Biochemist: The target is a STAS domain-containing protein from Methanomicrobiales.

Target sequence: MEITTTEIENIQIIKISGRIDSSTAPDAEETLRGYAQSEEGPVIIDGSELKYISSGGLRVLLTIEKEIAKEGRHIILCSLRPDVEKIFRLTGFSSIFSIHPSIDAAVAHLRG

Starting minibinder: MLEELERLIEENRKRAEVGIRYFRRDMENKGKLSEKAADRAIDAMLAIADLAFRYEAVKEEEAQ

Folding the sequences together gives this model.
């Protein structure tokens, strides 16, 4: 599992690659929290190479969302693979997180 | 088996619906979030996620 960042138009894009499971979820939480705390505004997560997420991984996302929501900030997900996106749809997580088909769509949503 | 899992998912979504709605509302209202209520809503959503993972696993097995 690897987490990297880039910045587009003063928006941090966090790319998660590989698998978030019970063994990697603690490290993912620490890393994502660090990135979320290092800037203001929405947190965009690029899931184009996220191959698997466990319930522990989903808890990480909800925990971070709860923390930044206190500041009026939110997690925006984009480019999720179909099998990962299906889990979000089945669980109702799509009503909590803003989900977009691409980074460009997510950025456009923020600007418009 | 798939039908029972679908039923359990729907039942758990209905049971958690009010708590999840308040969680979303509280997140939008800055500083009004009850930590205990938020944790309960998160736990309820994760229980639904566990059922969804079981559903997908059974569905994949039956497709083979």
């Amino acid at each position: 599992m690897e987490i990297t960042t880039t910045e587009i138009e003063n928006i941090q894009i966090i790319k998660i690659s590989g698998r978030i499971d019970s063994s990697t979820a603690p490290d993912a939480e620490e890393t994502l929290r660090g990135y979320a705390q290092s800037e203001e505004g929405p947190v965009i997560i690029d899931g184009s190479e996220l191959k698997y997420i466990s319930s522990g991984g989903l808890r990480v996302l909800l925990t971070i969302e709860k923390e930044i929501a206190k500041e009026g900030r939110h997690i925006i997900l984009c480019s999720l693979r179909p099998d990962v996106e299906k889990i979000f749809r089945l669980t109702g997580f799509s009503s909590i997180f803003s989900i977009h088909p691409s980074i460009d769509a997510a950025v456009a949503h923020l600007r418009g | 088996m798939l039908e029972e899992l679908e039923r359990l998912i729907e039942e758990n979504r209905k049971r958690a619906e009010v708590g999840i709605r308040y969680f979303r509302r509280d997140m939008e209202n800055k500083g009004k979030l009850s930590e205990k209520a938020a944790d309960r809503a998160i736990d309820a959503m994760l229980a639904i996620a566990d059922l969804a993972f079981r559903y997908e696993a059974v569905k994949e097995e039956e497709a083979q």

Structural biologist: All the structures and effects on binding discussed here are computed predictions, with no laboratory measurement behind them.

Biochemist: What does F53I do in the binder's second helix?

Structural biologist: It is expected to enhance affinity greatly, and this variant becomes the parent for the next step. Phenylalanine lies against target S54, S55, L58 and I87; isoleucine trades L58 for target Y52. The binder's first helix also gains contacts with target E65, H74 and G92, so the smaller, branched side chain may let the whole binder settle better.

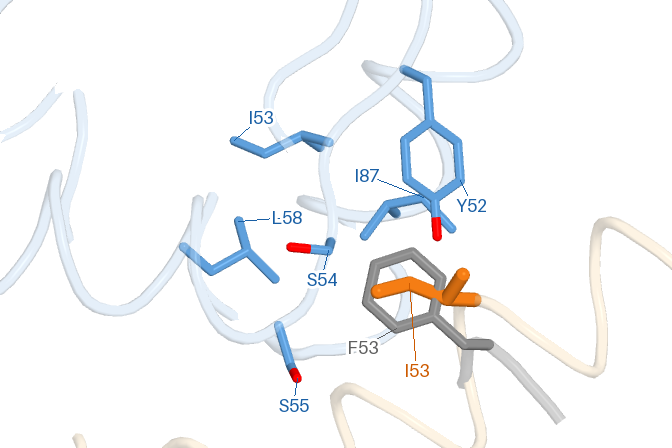
F53I, with the old side chain gray, the new one orange, and target Y52, S54, S55, L58 and I87 blue. Dashes in these pictures mark polar contacts in a single prediction; some don't hold up in repeat predictions, and the text doesn't count them.

Biochemist: And L46E, on the same helix?

Structural biologist: Predicted affinity is about the same, so the parent stays. Leucine touches target R59, L62 and F93, whereas glutamate meets target S55 and forms a salt bridge with R59. The charge pair may offset the lost hydrophobic contact.

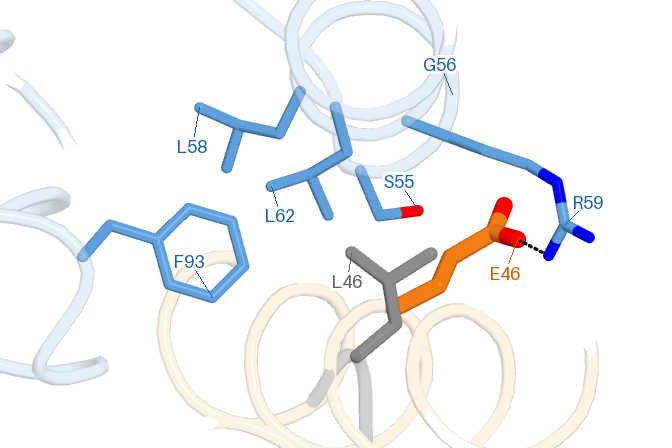
L46E beside target S55, R59, L62 and F93.

Biochemist: What about D26Y, in the first helix?

Structural biologist: This mutation is expected to enhance affinity and is carried forward. Aspartate has no consistent partner on the target, while tyrosine rests against target K66 and A69. Its ring probably covers the alanine methyl and the hydrocarbon stretch of the lysine.

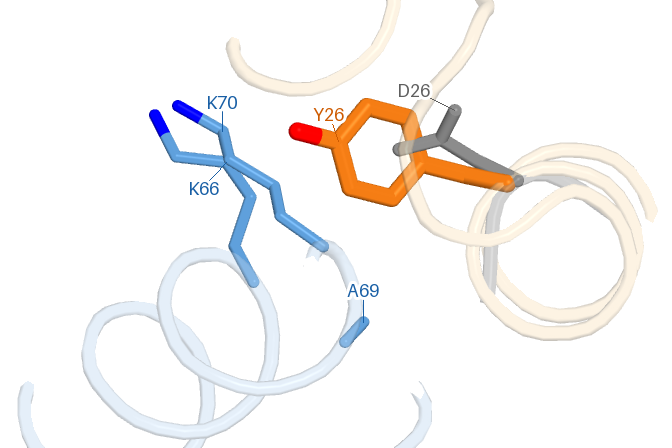
D26Y beside target K66, A69 and K70.

Biochemist: How does L46Y compare with that parent?

Structural biologist: No real change in affinity is expected, and leucine stays. Tyrosine keeps target R59 and reaches S55 but gives up L62 and F93, much as glutamate does.

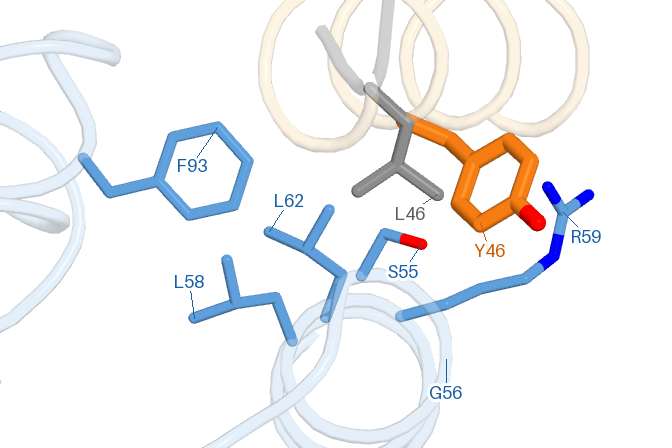
L46Y with target S55, R59, L62 and F93.

Biochemist: What happens with Y26W?

Structural biologist: Modelled affinity holds level, so tyrosine remains. Tryptophan lies against target K66 and K70 and hydrogen-bonds to the K66 backbone. Either ring seems to serve, with no evident reward for the added bond.

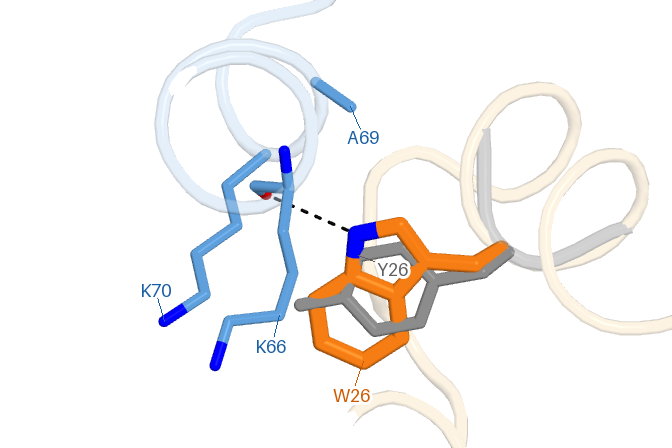
Y26W near target K66, A69 and K70.

Biochemist: And I42W, in the second helix?

Structural biologist: It is expected to reduce affinity sharply and is set aside. Isoleucine sits against target R59 and L62; tryptophan keeps L62 but extends to target T63 and K66. The salt bridge from binder D43 to target R59 disappears, as does the contact of binder Y26 with target A69. The bulky ring may disturb how the helices meet.

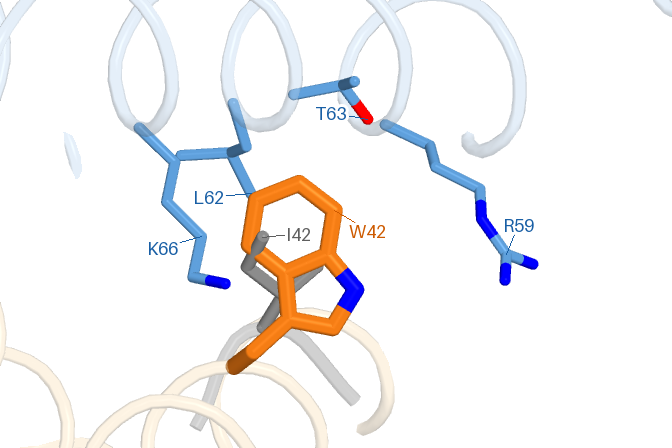
I42W among target R59, L62, T63 and K66.

Biochemist: What does K30Q do in the binder's loop?

Structural biologist: Affinity is predicted to stay much as it is, and the parent keeps lysine. Both side chains touch target G72, a contact that apparently needs no positive charge.

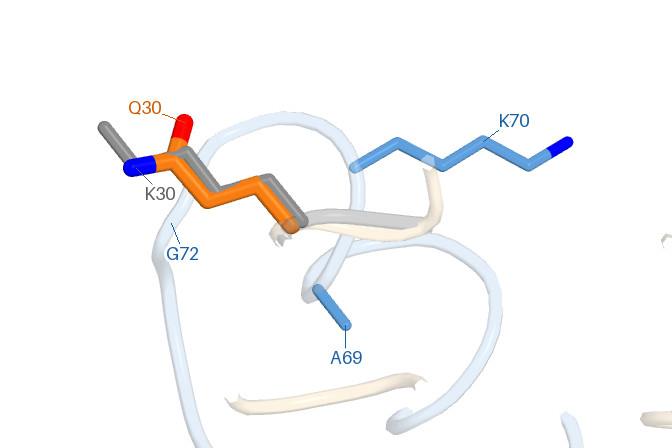
K30Q near target A69, K70 and G72.

Biochemist: How about E35A, early in the second helix?

Structural biologist: Expected affinity is essentially unchanged, so the mutation is not adopted. Glutamate forms salt bridges with target K66 and K70, while alanine only grazes K66. Such pairs may earn little because their charges are also well accommodated by water.

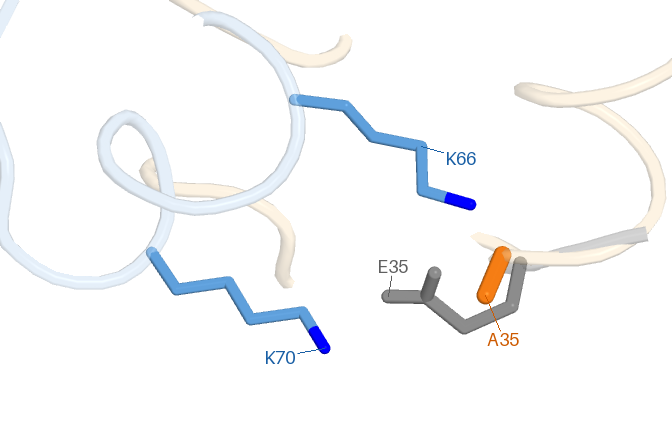
E35A opposite target K66 and K70.

Biochemist: And A49I, farther along that helix?

Structural biologist: This step is expected to reduce affinity greatly, and alanine stays. Alanine touches target S55, and isoleucine adds target L58, T91 and F93. However, binder A52 loses target L90, and binder I53 loses target Y52. The branched side chain may gain its contacts at the expense of the surrounding fit.

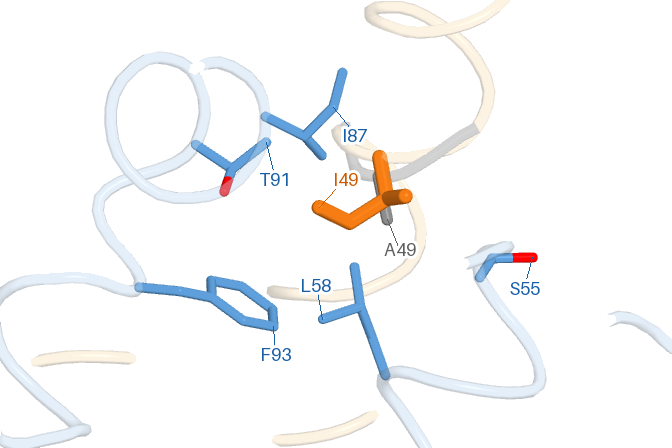
A49I among target S55, L58, T91 and F93.

Biochemist: What comes of D43N?

Structural biologist: The predicted effect on affinity is neutral, leaving the parent in place. Aspartate's salt bridge with target R59 becomes a hydrogen bond from asparagine, which suggests that the charge is dispensable.

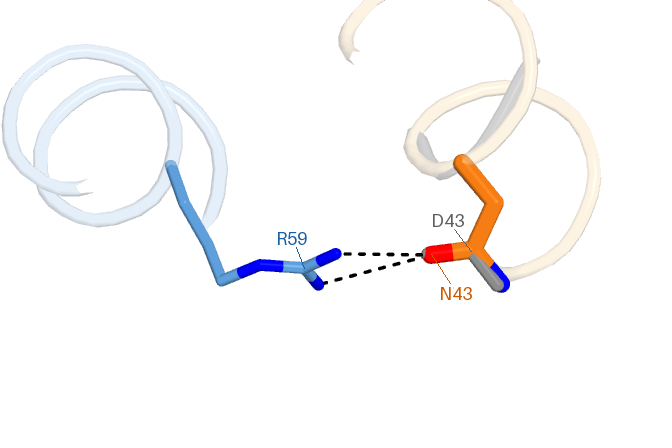
D43N facing target R59.

Biochemist: What about A49N?

Structural biologist: A large reduction in affinity is expected, so it is dropped. Asparagine touches target L58 and T91 in place of S55, while binder A52 and Y55 both lose target L90. Burying an amide without a hydrogen bond to the target could be costly, as could the disturbance to its neighbors.

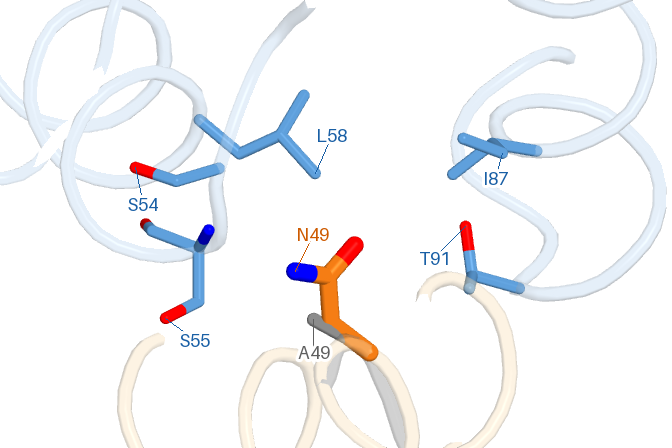
A49N beside target S55, L58 and T91.

Biochemist: And A52T, a turn farther on?

Structural biologist: Threonine is expected to enhance affinity, and it joins the parent. It keeps alanine's contact with target L90 and adds target T91, plausibly filling a little spare room. Binder A49 also reaches target F93, and binder E56 forms a salt bridge with target K86, although some contacts toward the other end of the interface lapse.

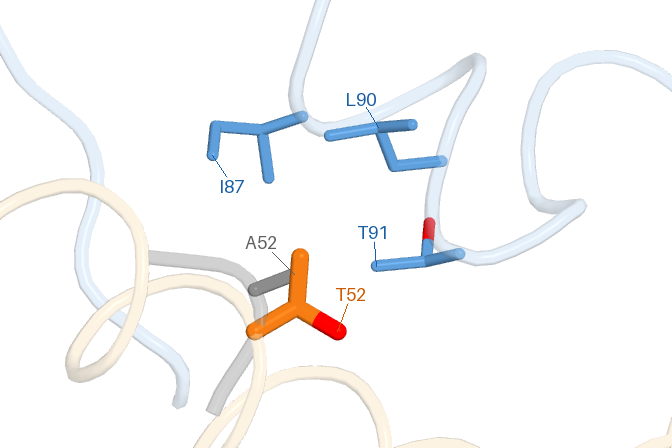
A52T against target I87, L90 and T91.

Biochemist: How does I48Y fare on that background?

Structural biologist: Computed affinity is about equal, so isoleucine stays. Both residues lean on target T91 from the second helix, and the larger ring finds no additional partner.

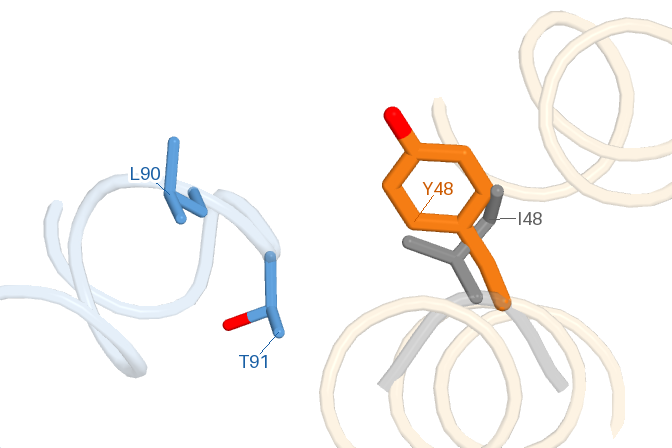
I48Y near target L90 and T91.

Biochemist: Back in the first helix, what does Y26L do?

Structural biologist: It is expected to reduce affinity, and the parent keeps tyrosine. The ring rests on target K66, whereas leucine makes no lasting target contact. Since tryptophan matches tyrosine and aspartate falls short, a broad aromatic face seems to matter more than hydrophobicity alone.

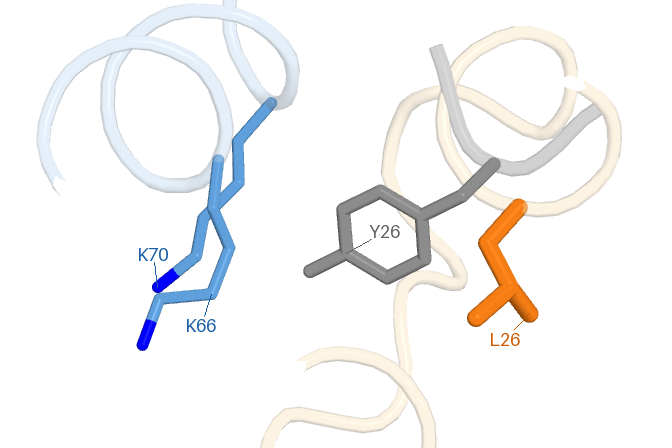
Y26L beside target K66 and K70.

Biochemist: And next door, M27Q?

Structural biologist: Little difference in affinity is predicted, and methionine remains. It touches target E65, H74 and I96; glutamine keeps H74 and hydrogen-bonds to E65 and the I96 backbone. This partly polar patch appears to accept either kind of interaction.

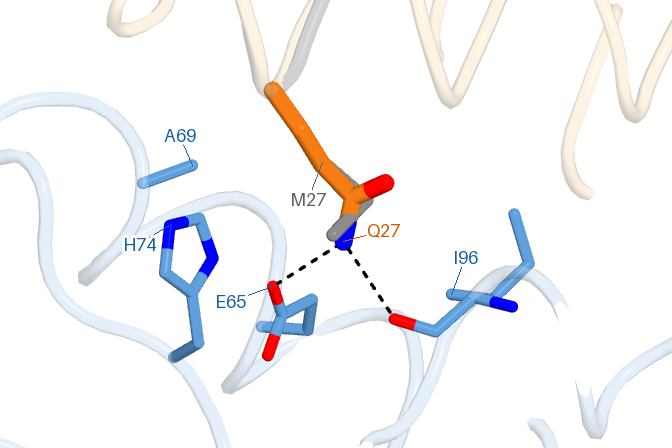
M27Q among target E65, H74 and I96.

Biochemist: What happens with D43F?

Structural biologist: Affinity is expected to hold steady, and the parent is unchanged. The salt bridge with target R59 goes, and phenylalanine finds no stable contact to replace it. As with asparagine, this suggests that the bridge contributes little.

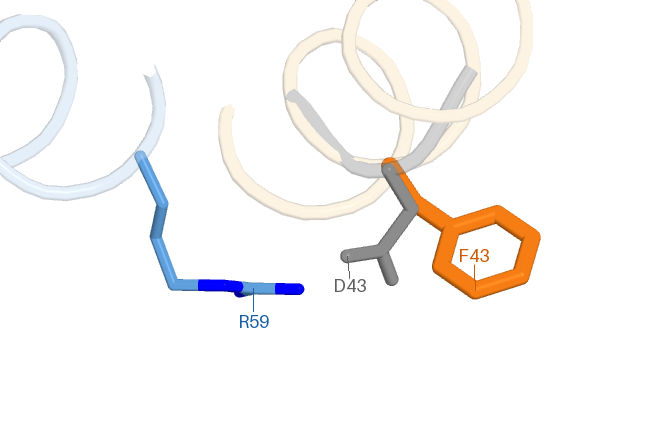
D43F near target R59.

Biochemist: How about E56P, late in the second helix?

Structural biologist: Proline is expected to reduce affinity severely and is not kept. Glutamate pairs with target K86 and lies against target I87 and L90, and proline does neither. It also lacks the backbone hydrogen that a helix uses for bonding, so distortion may add to the cost.

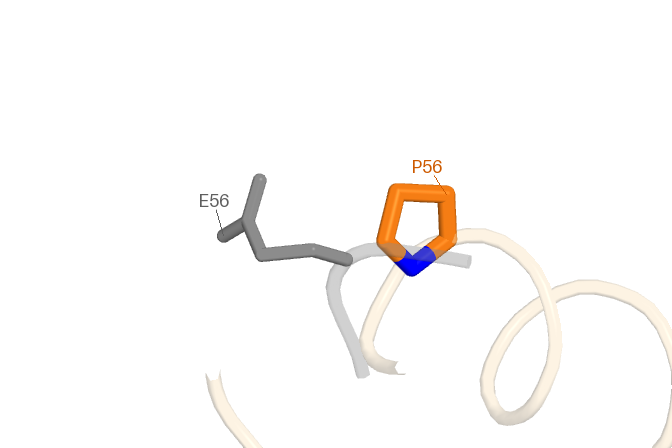
E56P with the old binder overlaid on the new pose, and no target residue near enough to be drawn.

Biochemist: And A49Y?

Structural biologist: Predicted affinity is roughly unaltered, so alanine stays. In this parent, alanine touches only target F93. Tyrosine also reaches target I53, S54, S55, L58, I87, F88 and T91 and hydrogen-bonds to the backbone of target I53, while binder D50 loses its hydrogen bond to target S55. Size alone therefore cannot explain the isoleucine and asparagine results. Perhaps all three disturb their neighbors and only tyrosine gains enough to compensate, though its parent also differs by carrying T52.

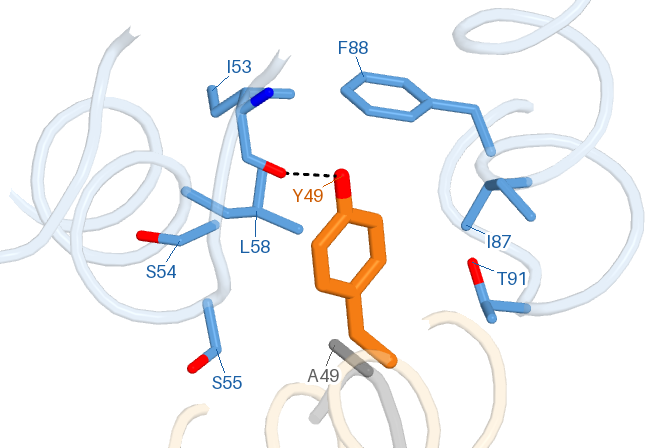
A49Y surrounded by target I53, S54, S55, L58, I87, F88 and T91.

Biochemist: What does T52Y do?

Structural biologist: It is expected to leave affinity about where it is, and threonine is retained. Both side chains touch target L90 and T91. Reaching that pair, where alanine reaches only L90, may be what counts.

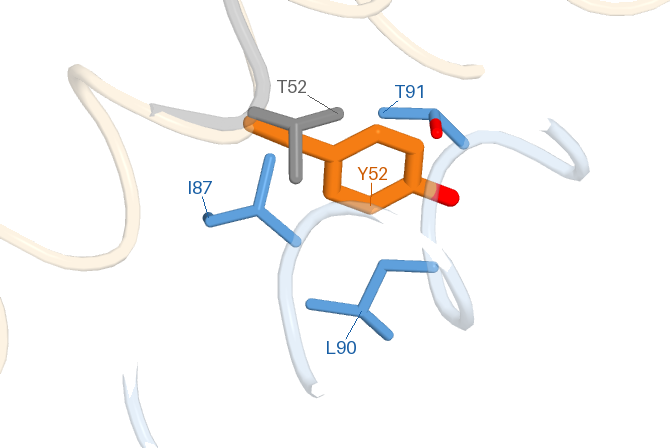
Binder T52Y against target I87, L90 and T91.

Biochemist: Which design comes out best overall?

Structural biologist: The one carrying D26Y/A52T/F53I, a combination expected to enhance affinity greatly over the start. Its interface is predicted with confidence.

Final sequence: MLEELERLIEENRKRAEVGIRYFRRYMENKGKLSEKAADRAIDAMLAIADLTIRYEAVKEEEAQ

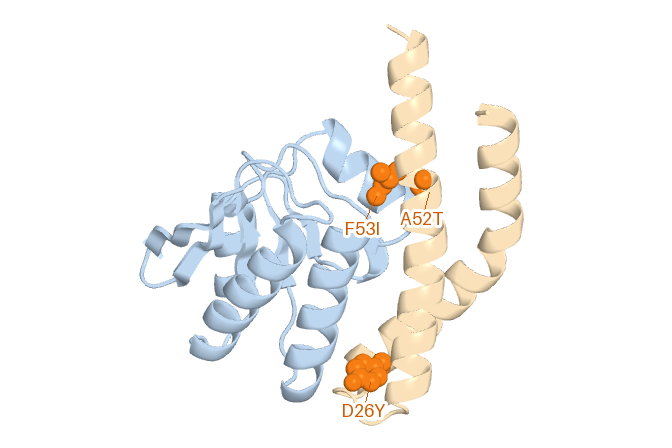
The final complex, with the target pale blue, the binder pale orange, and the D26Y/A52T/F53I side chains as orange spheres.

Biochemist: So what does this target want from a binder?

Structural biologist: The predictions favor a largely hydrophobic face of moderately sized side chains on the second helix: binder I42 on target L62, binder A49 on target F93, and binder I53 against target Y52, S54, S55 and I87. They favor threonine or tyrosine at binder position 52, reaching target L90 and T91, and an aromatic ring at binder position 26, over target K66. Binder F23 and M45 also meet target I96 in the model, though no mutation tests them.

Binder positions 27, 30, 35, 43, 46 and 48 tolerate the substitutions tried, and the salt bridges from binder E35 and D43 each look optional. The predictions disfavor tryptophan at binder position 42, isoleucine or asparagine at 49, phenylalanine at 53, aspartate or leucine at 26, and proline at 56, where glutamate suits the helix and pairs with target K86.